# Review of a minibinder against a Bacteroidota STAS domain protein

The target is a STAS domain-containing protein from Bacteroidota, and the sequence used may be a single domain of it. The binding site is mostly helical and rich in glutamate, with hydrophobic side chains set among the charges.

Target sequence: MEVKTDTKEKFTVIRVKTQELSATLAAELARPLEELLKGNIRNVVLNLEAVNSVQEEAAESLVRLQQKFYESGASFVVCELQQSVEDFLDNKNLLELMNATPTESEAGDIVQMEEIERELLDEEE

Starting binder, 85 residues: NKPAGKKKEMEEILEKRALQKAAAILKLAKKIYKNPKNYPFLPWLKYRVNKLEKLQKRMKMKPESIKIIKKDIKDIWKLIRKIEE

The two are predicted to dock like this:
């Protein structure tokens, strides 16, 4: 009940349903999300539409998780940040570390473009 | 008020991420410049370098890393201008 999962063709959407993204919840998400890197659908879109507050440690955990996805050749995109959450993250200098977009639709587009870029950069010259 | 080790960790992640992004975006710019079939990706390249510029402006990291990233950004824009000529 704390999250809802929606598996799309190229990415898995994780929708956090709680109003607070706590350090505990962020830690609990890390292992299941990292397990996706072993499968066929490895990209993640994290939708925080319902979230109106984020603990600083939770945000730091997401940054670490995002880096692991990047290093594994996968996308991790955050979307639907409420303004209060954006302001908090910006004040903590964490917002620019996040691969964030305004909407879930735009996050899906970013995942697709990042996949295309990875394929292009892997081409031999 | 977190331990100094955690603040340093976030700064190290920021630095590593920025350097990785700069290198990847420059490589992308070169691939687009070299081959006209890749010209449709120019808007994506501009999106990526704009995000990198925002990240660079907020860096509090090592001067040598900032210098590398600023040079990469300069080289990326030089290629973009050549692509648009």
């Amino acid at each position: 009940m704390e999250v809802k999962t929606d598996t799309k063709e190229k990415f898995t959407v994780i929708r956090v349903k709680t109003q607070e993204l706590s350090a505990t919840l962020a830690a609990e998400l890390a292992r299941p999300l990292e397990e996706l890197l072993k499968g066929n659908i490895r990209n993640v879109v994290l939708n925080l539409e319902a979230v109106n507050s984020v603990q600083e440690e939770a945000a730091e955990s997401l940054v670490r998780l995002q880096q692991k996805f990047y290093e594994s050749g996968a996308s991790f995109v955050v979307c639907e940040l409420q303004q209060s959450v954006e302001d908090f993250l910006d004040n903590k200098n964490l917002l620019e570390l996040m691969n964030a977009t305004p909407t879930e639709s735009e996050a899906g587009d970013i995942v697709q473009m990042e996949e295309i870029e990875r394929e292009l950069l892997d081409e031999e010259e | 008020n977190k331990p100094a080790g955690k603040k340093k960790e976030m700064e190290e992640i920021l630095e590593k991420r920025a350097l990785q992004k700069a290198a990847a975006i420059l490589k992308l710019a070169k691939k687009i410049y070299k081959n006209p079939k890749n010209y449709p990706f120019l808007p994506w390249l501009k999106y990526r370098v704009n995000k990198l510029e925002k990240l660079q402006k907020r860096m509090k990291m090592k001067p040598e890393s900032i210098k590398i990233i600023k040079k990469d950004i300069k080289d990326i824009w030089k290629l973009i201008r050549k692509i648009e000529e």

All structures and binding effects described here come from computation, and none has been measured.

In the starting model, the binder's first helix runs from the target's Glu57 and Arg64, past Tyr70, to Leu120 and Leu121. Its second helix covers the target's Ile110 to Leu120 and reaches Asp90 and Glu96. Each step is made from the best design so far and compared with it.

## Step 1: E9D

E9D, in the first helix, makes predicted binding much weaker. The binder's Glu9 forms a salt bridge with the target's Arg64, whereas Asp9 holds no lasting contact. Aspartate keeps the charge but is one methylene shorter, so it probably lacks the reach. The binder's Lys2 also loses its bridges to the target's Glu56 and Glu60. Glu9 stays.

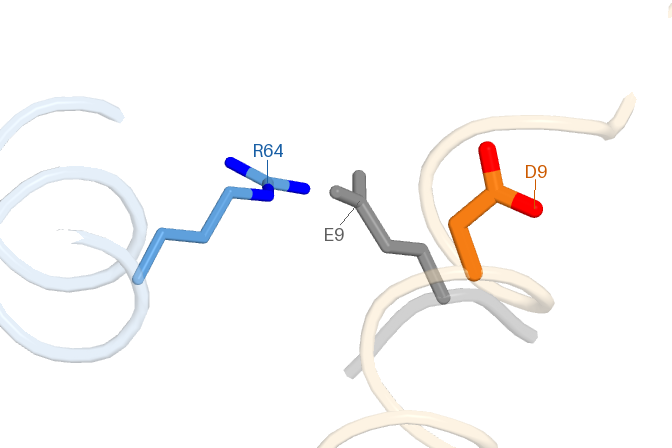
E9D beside the target's Arg64, with the old side chain in gray, the new one in orange and the target residue in blue. The close-ups each come from a single predicted structure, whose polar contacts are dashed; the text goes by what most predictions agree on, which may be fewer bonds.

## Step 2: R17I

R17I, further along the first helix, gives a predicted gain. Arg17 lies against the target's Tyr70, while Ile17 meets Gln67 and Leu97 instead. The binder's Leu55 also reaches the target's Leu97, although Lys31 gives up a hydrogen bond to the backbone of the target's Leu120. Better burial of Leu97 may help in this setting. R17I is carried forward.

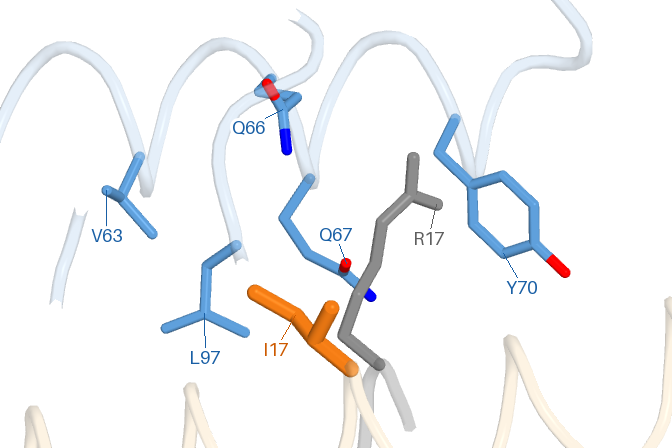
R17I among the target's Val63, Gln66, Gln67, Tyr70 and Leu97.

## Step 3: W44I

With W44I in the second helix, the modelled interface deteriorates sharply. Trp44 rests on the target's Ile110, Met113 and Glu114 and hydrogen-bonds to Glu117. The variant cannot be placed reliably on the target, so its contacts are unknown. Isoleucine has neither the broad ring nor the hydrogen-bond donor of tryptophan, which suggests that an anchor has been removed. Trp44 is retained.

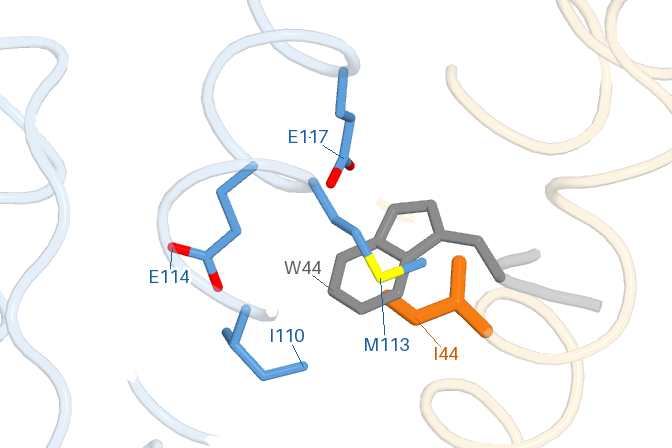
W44I with the target's Ile110, Met113, Glu114 and Glu117.

## Step 4: F41L

F41L, a turn earlier in the same helix, yields a better predicted binder. Phe41 touches the target's Met113, Ile116 and Leu120, and Leu41 keeps only Ile116. The binder's Lys31 also stops packing against the target's Glu125. The smaller side chain may fit more comfortably, but the contacts alone do not explain the gain. F41L joins R17I in the best design so far.

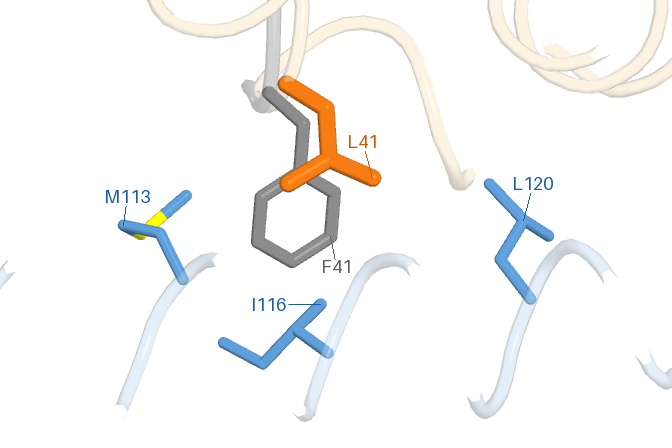
F41L next to the target's Met113, Ile116 and Leu120.

## Step 5: K6R

K6R, early in the first helix, leaves predicted binding about the same. Lys6 has no persistent partner in this design. Arg6 bridges to the target's Glu57 and Glu60, and the binder's Glu9 regains its bridge to Arg64. However, Arg6 also sits near that positively charged target residue, and repulsion may offset the new pairings. The substitution is not kept.

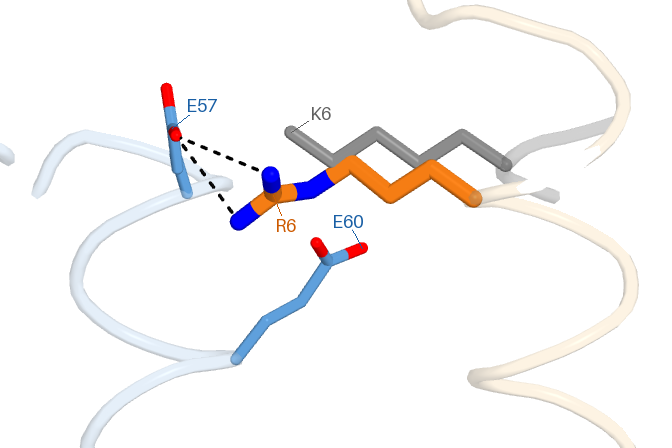
K6R near the target's Glu57 and Glu60.

## Step 6: I17R

I17R restores the starting residue, with little change in the modelled interaction. Ile17 lies against the target's Gln67 and Leu97. Arg17 contacts Gln66 and Gln67, and hydrogen-bonds to Gln67 and the backbones of Val63 and Leu97. This differs from its earlier placement against Tyr70, so isoleucine's advantage in step 2 seems to depend on context. Ile17 remains.

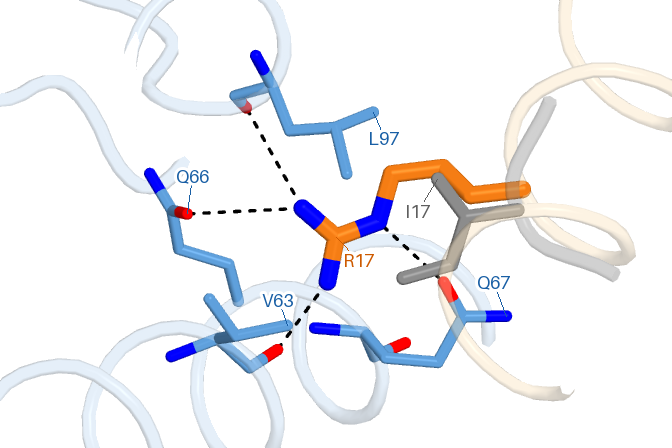
I17R with the target's Val63, Gln66, Gln67 and Leu97.

## Step 7: K2S

Predicted binding is essentially unchanged by K2S, in the binder's N-terminal loop. Lys2 no longer holds the salt bridges it has in the starting model, and Ser2 finds no regular partner either, which probably explains the indifference. The binder's Glu9 again pairs with the target's Arg64, without evident benefit. Lys2 stays.

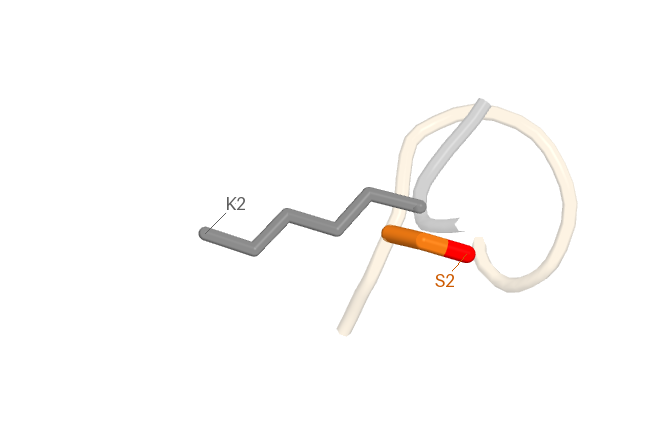
K2S, with no target residue near enough to be drawn.

## Step 8: R48Y

R48Y, in the second helix, brings a large predicted loss. Arg48 forms a salt bridge with the target's Glu117. Tyr48 still touches and hydrogen-bonds to that glutamate, but offers no countercharge. Nearby, the binder's Trp44 loses its hold on the target's Glu114 and Glu117, and Tyr47 comes away from the target's Ile110. Arginine appears both to pair the charge and to support these aromatic neighbours, and it is retained.

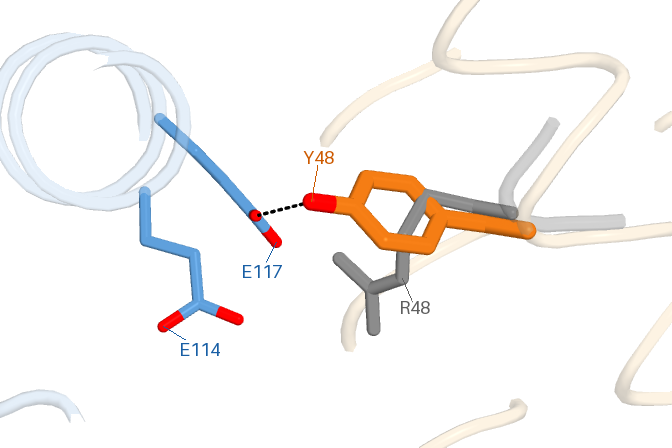
R48Y beside the target's Glu114 and Glu117.

## Step 9: L55R

L55R, late in the second helix, makes a poorer predicted binder. Leu55 contacts the target's Glu96 and Leu97, while Arg55 keeps only Leu97 and forms no salt bridge with Glu96. The binder's Leu14 and Ile17 also lose contact with the target's Leu94 and Leu97, respectively. The long cationic side chain may unsettle this hydrophobic cluster. The substitution is dropped.

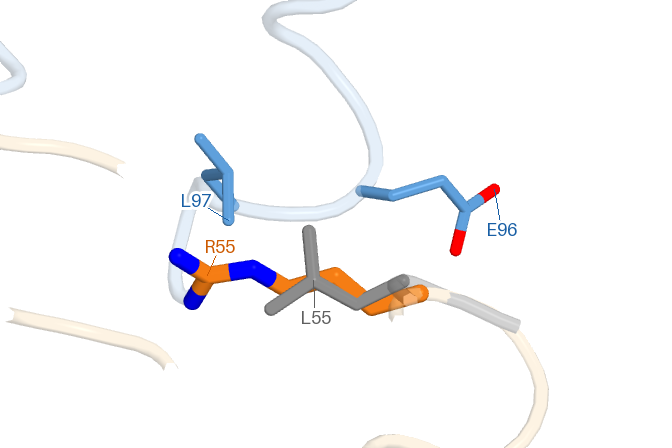
L55R next to the target's Glu96 and Leu97.

## Step 10: I32F, K54T and M59V

With I32F, K54T and M59V together, the modelled interaction gets much weaker. In the first helix, Phe32 only grazes the target's Leu120, as Ile32 does. In the second, Thr54 keeps lysine's contact with the target's Glu96. In the following loop, the shorter Val59 largely loses methionine's contact with the target's Leu97.

The binder's Leu14, Ile17 and Leu41 also lose hydrophobic contacts. No single substitution can be blamed, and all three are discarded.

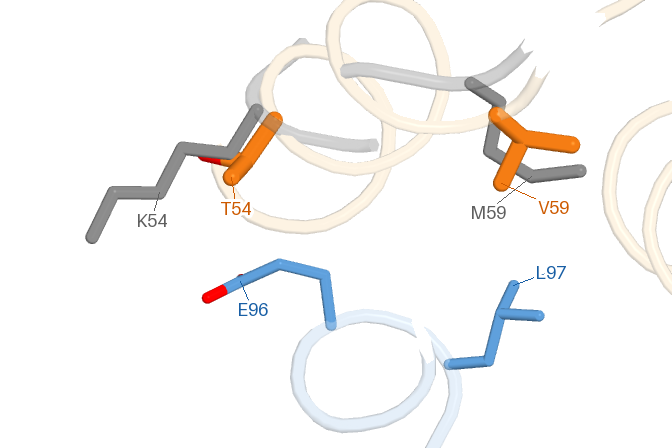
K54T and M59V with the target's Glu96 and Leu97.

## Step 11: L55Y

L55Y produces no clear predicted gain or loss. Like leucine, Tyr55 sits against the target's Glu96 and Leu97, so there seems to be room for a ring. The binder's Lys21 picks up contact with Leu97 as Met59 loses it, and its Arg58 gains a salt bridge to Glu96. These shifts may cancel out. Leu55 stays.

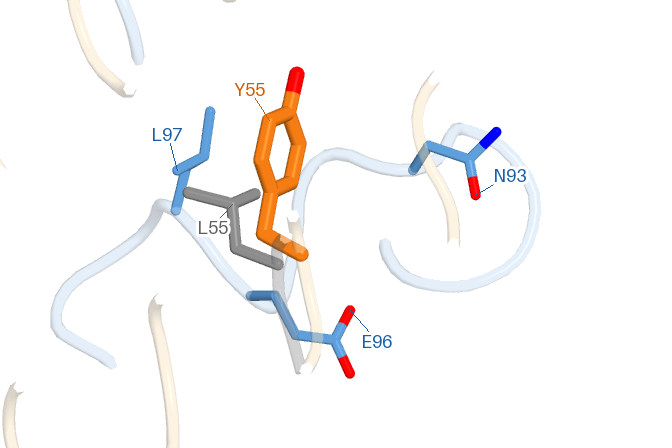
L55Y among the target's Asn93, Glu96 and Leu97.

## Step 12: I32A

Predicted binding is weaker with I32A. Ile32 makes only marginal contact with the target's Leu120, and Ala32 makes none that persists. The binder's Leu41 also loses the target's Ile116, as in step 10, where position 32 changes too. Ile32 may therefore act indirectly, by helping to position the second helix. It is retained.

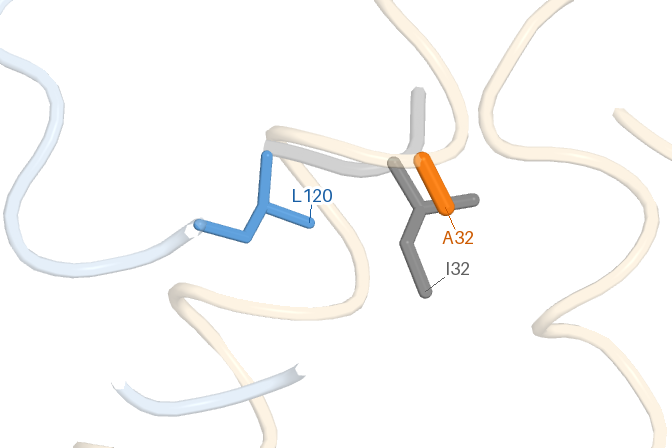
I32A near the target's Leu120.

## Step 13: K7M, I32M and L55I

Combining K7M, I32M and L55I leaves the modelled interface about as good as before. Neither Lys7 nor Met7, in the first helix, engages the target steadily. Met32 brushes the target's Leu120 as isoleucine does, and Ile55 preserves the contacts with the target's Glu96 and Leu97. The last two are conservative hydrophobic swaps, which fits the result, although opposing effects could be hidden. None is carried forward.

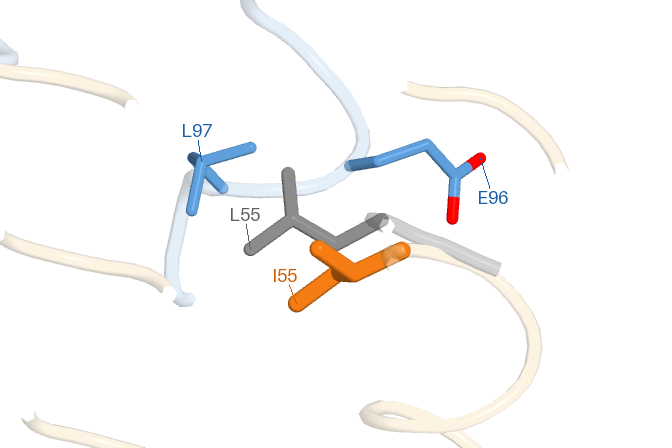
L55I beside the target's Glu96 and Leu97.

## Step 14: K6R, L14A and K21D

With K6R, L14A and K21D, all in the first helix, the modelled interface improves. Arg6 adds a salt bridge to the target's Glu60. Ala14 keeps leucine's contact with the target's Leu97 but not Leu94. Position 21 stays peripheral, skimming the target's Tyr70 instead of Leu97.

The binder's Met10 now reaches the target's Val63 and Leu94, perhaps using room freed by alanine, and Glu9 bridges to the target's Arg64. Against that, the binder's Ile17 and Lys31 lose packing with Leu97 and Leu121, respectively. K6R alone is neutral in step 5, and the other two are not isolated, so the credit belongs to the set. All three are carried forward.

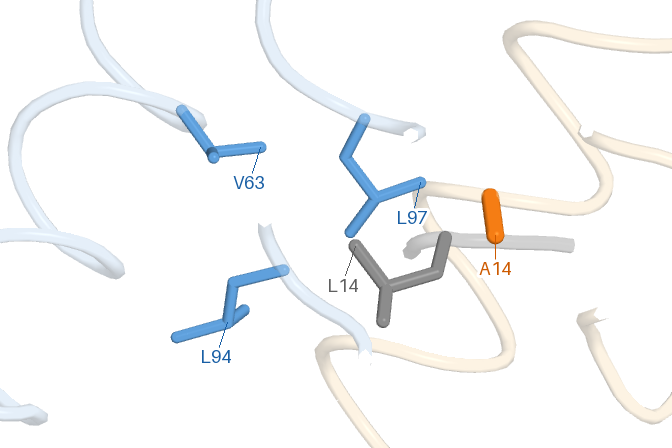
L14A with the target's Val63, Leu94 and Leu97.

## Step 15: L55E

L55E makes little difference to predicted binding. Glu55 keeps leucine's contact with the target's Glu96 but loses Leu97, while the binder's Met59 gains contact with Glu96. An acid beside an acid might be expected to cost something, and the contacts do not show why it is tolerated. Leu55 remains.

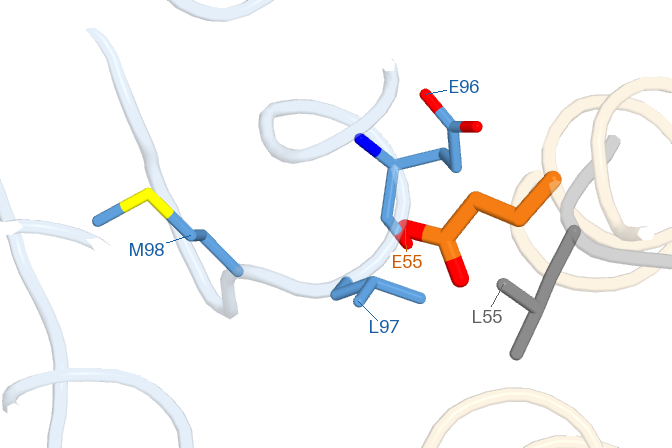
L55E next to the target's Glu96, Leu97 and Met98.

## Step 16: A14H, K27R and R58K

After A14H, K27R and R58K, the modelled interaction is about as strong as before. His14 touches the target's Leu97 as alanine does, and Arg27, also in the first helix, preserves lysine's hydrogen bond to the backbone of the target's Leu121. At the end of the second helix, Lys58 keeps the salt bridge to the target's Asp90 and adds one to Glu96, but loses arginine's hydrogen bonds to Asn93 and the Asp90 backbone. The trade may be roughly even. The set is not kept.

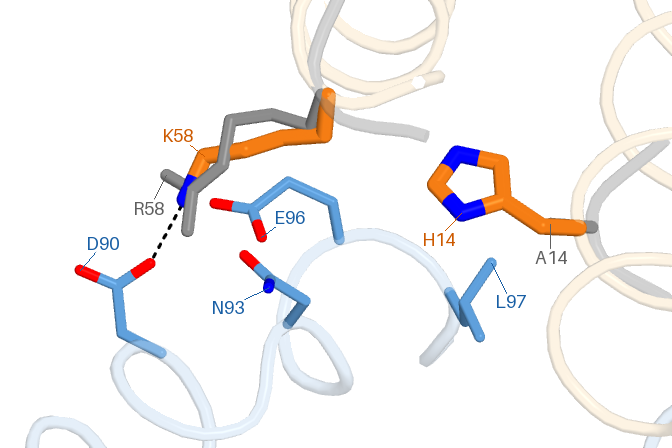
R58K and A14H with the target's Asp90, Asn93, Glu96 and Leu97.

## The best design overall

The design from step 14 ranks highest. It carries K6R, L14A, R17I, K21D and F41L, its interface is modelled with confidence, and its predicted binding is much stronger than that of the start.

Final sequence: NKPAGRKKEMEEIAEKIALQDAAAILKLAKKIYKNPKNYPLLPWLKYRVNKLEKLQKRMKMKPESIKIIKKDIKDIWKLIRKIEE

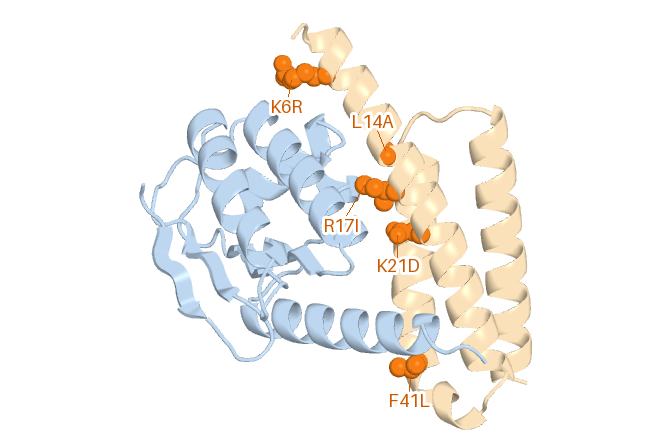
The final complex, with the target in pale blue, the binder in pale orange and the side chains that differ from the start as orange spheres.

## What this target wants from a binder

The predictions most clearly favor tryptophan at binder position 44 and arginine at 48, facing the target's helix from Ile110 to Glu117. Beside them, leucine is preferred to phenylalanine at 41, and a medium-sized hydrophobic residue such as isoleucine seems to suit 32.

Along the first helix, the favored design pairs Arg6, Glu9 and Lys16 with the target's Glu60, Arg64 and Glu71. Its Met10, Ala14, Leu55 and Met59 gather around the target's Leu94 and Leu97, while its Arg58 pairs with Asp90. Position 17 accepts isoleucine or arginine, depending on context, and 55 tolerates aliphatic, aromatic and even acidic side chains.

The predictions argue against shortening Glu9 or Ile32, removing the ring at 44 or the charge at 48, and combining I32F, K54T and M59V. Extra positive charge is not automatically useful on this acidic target, and arginine at 55 is best avoided.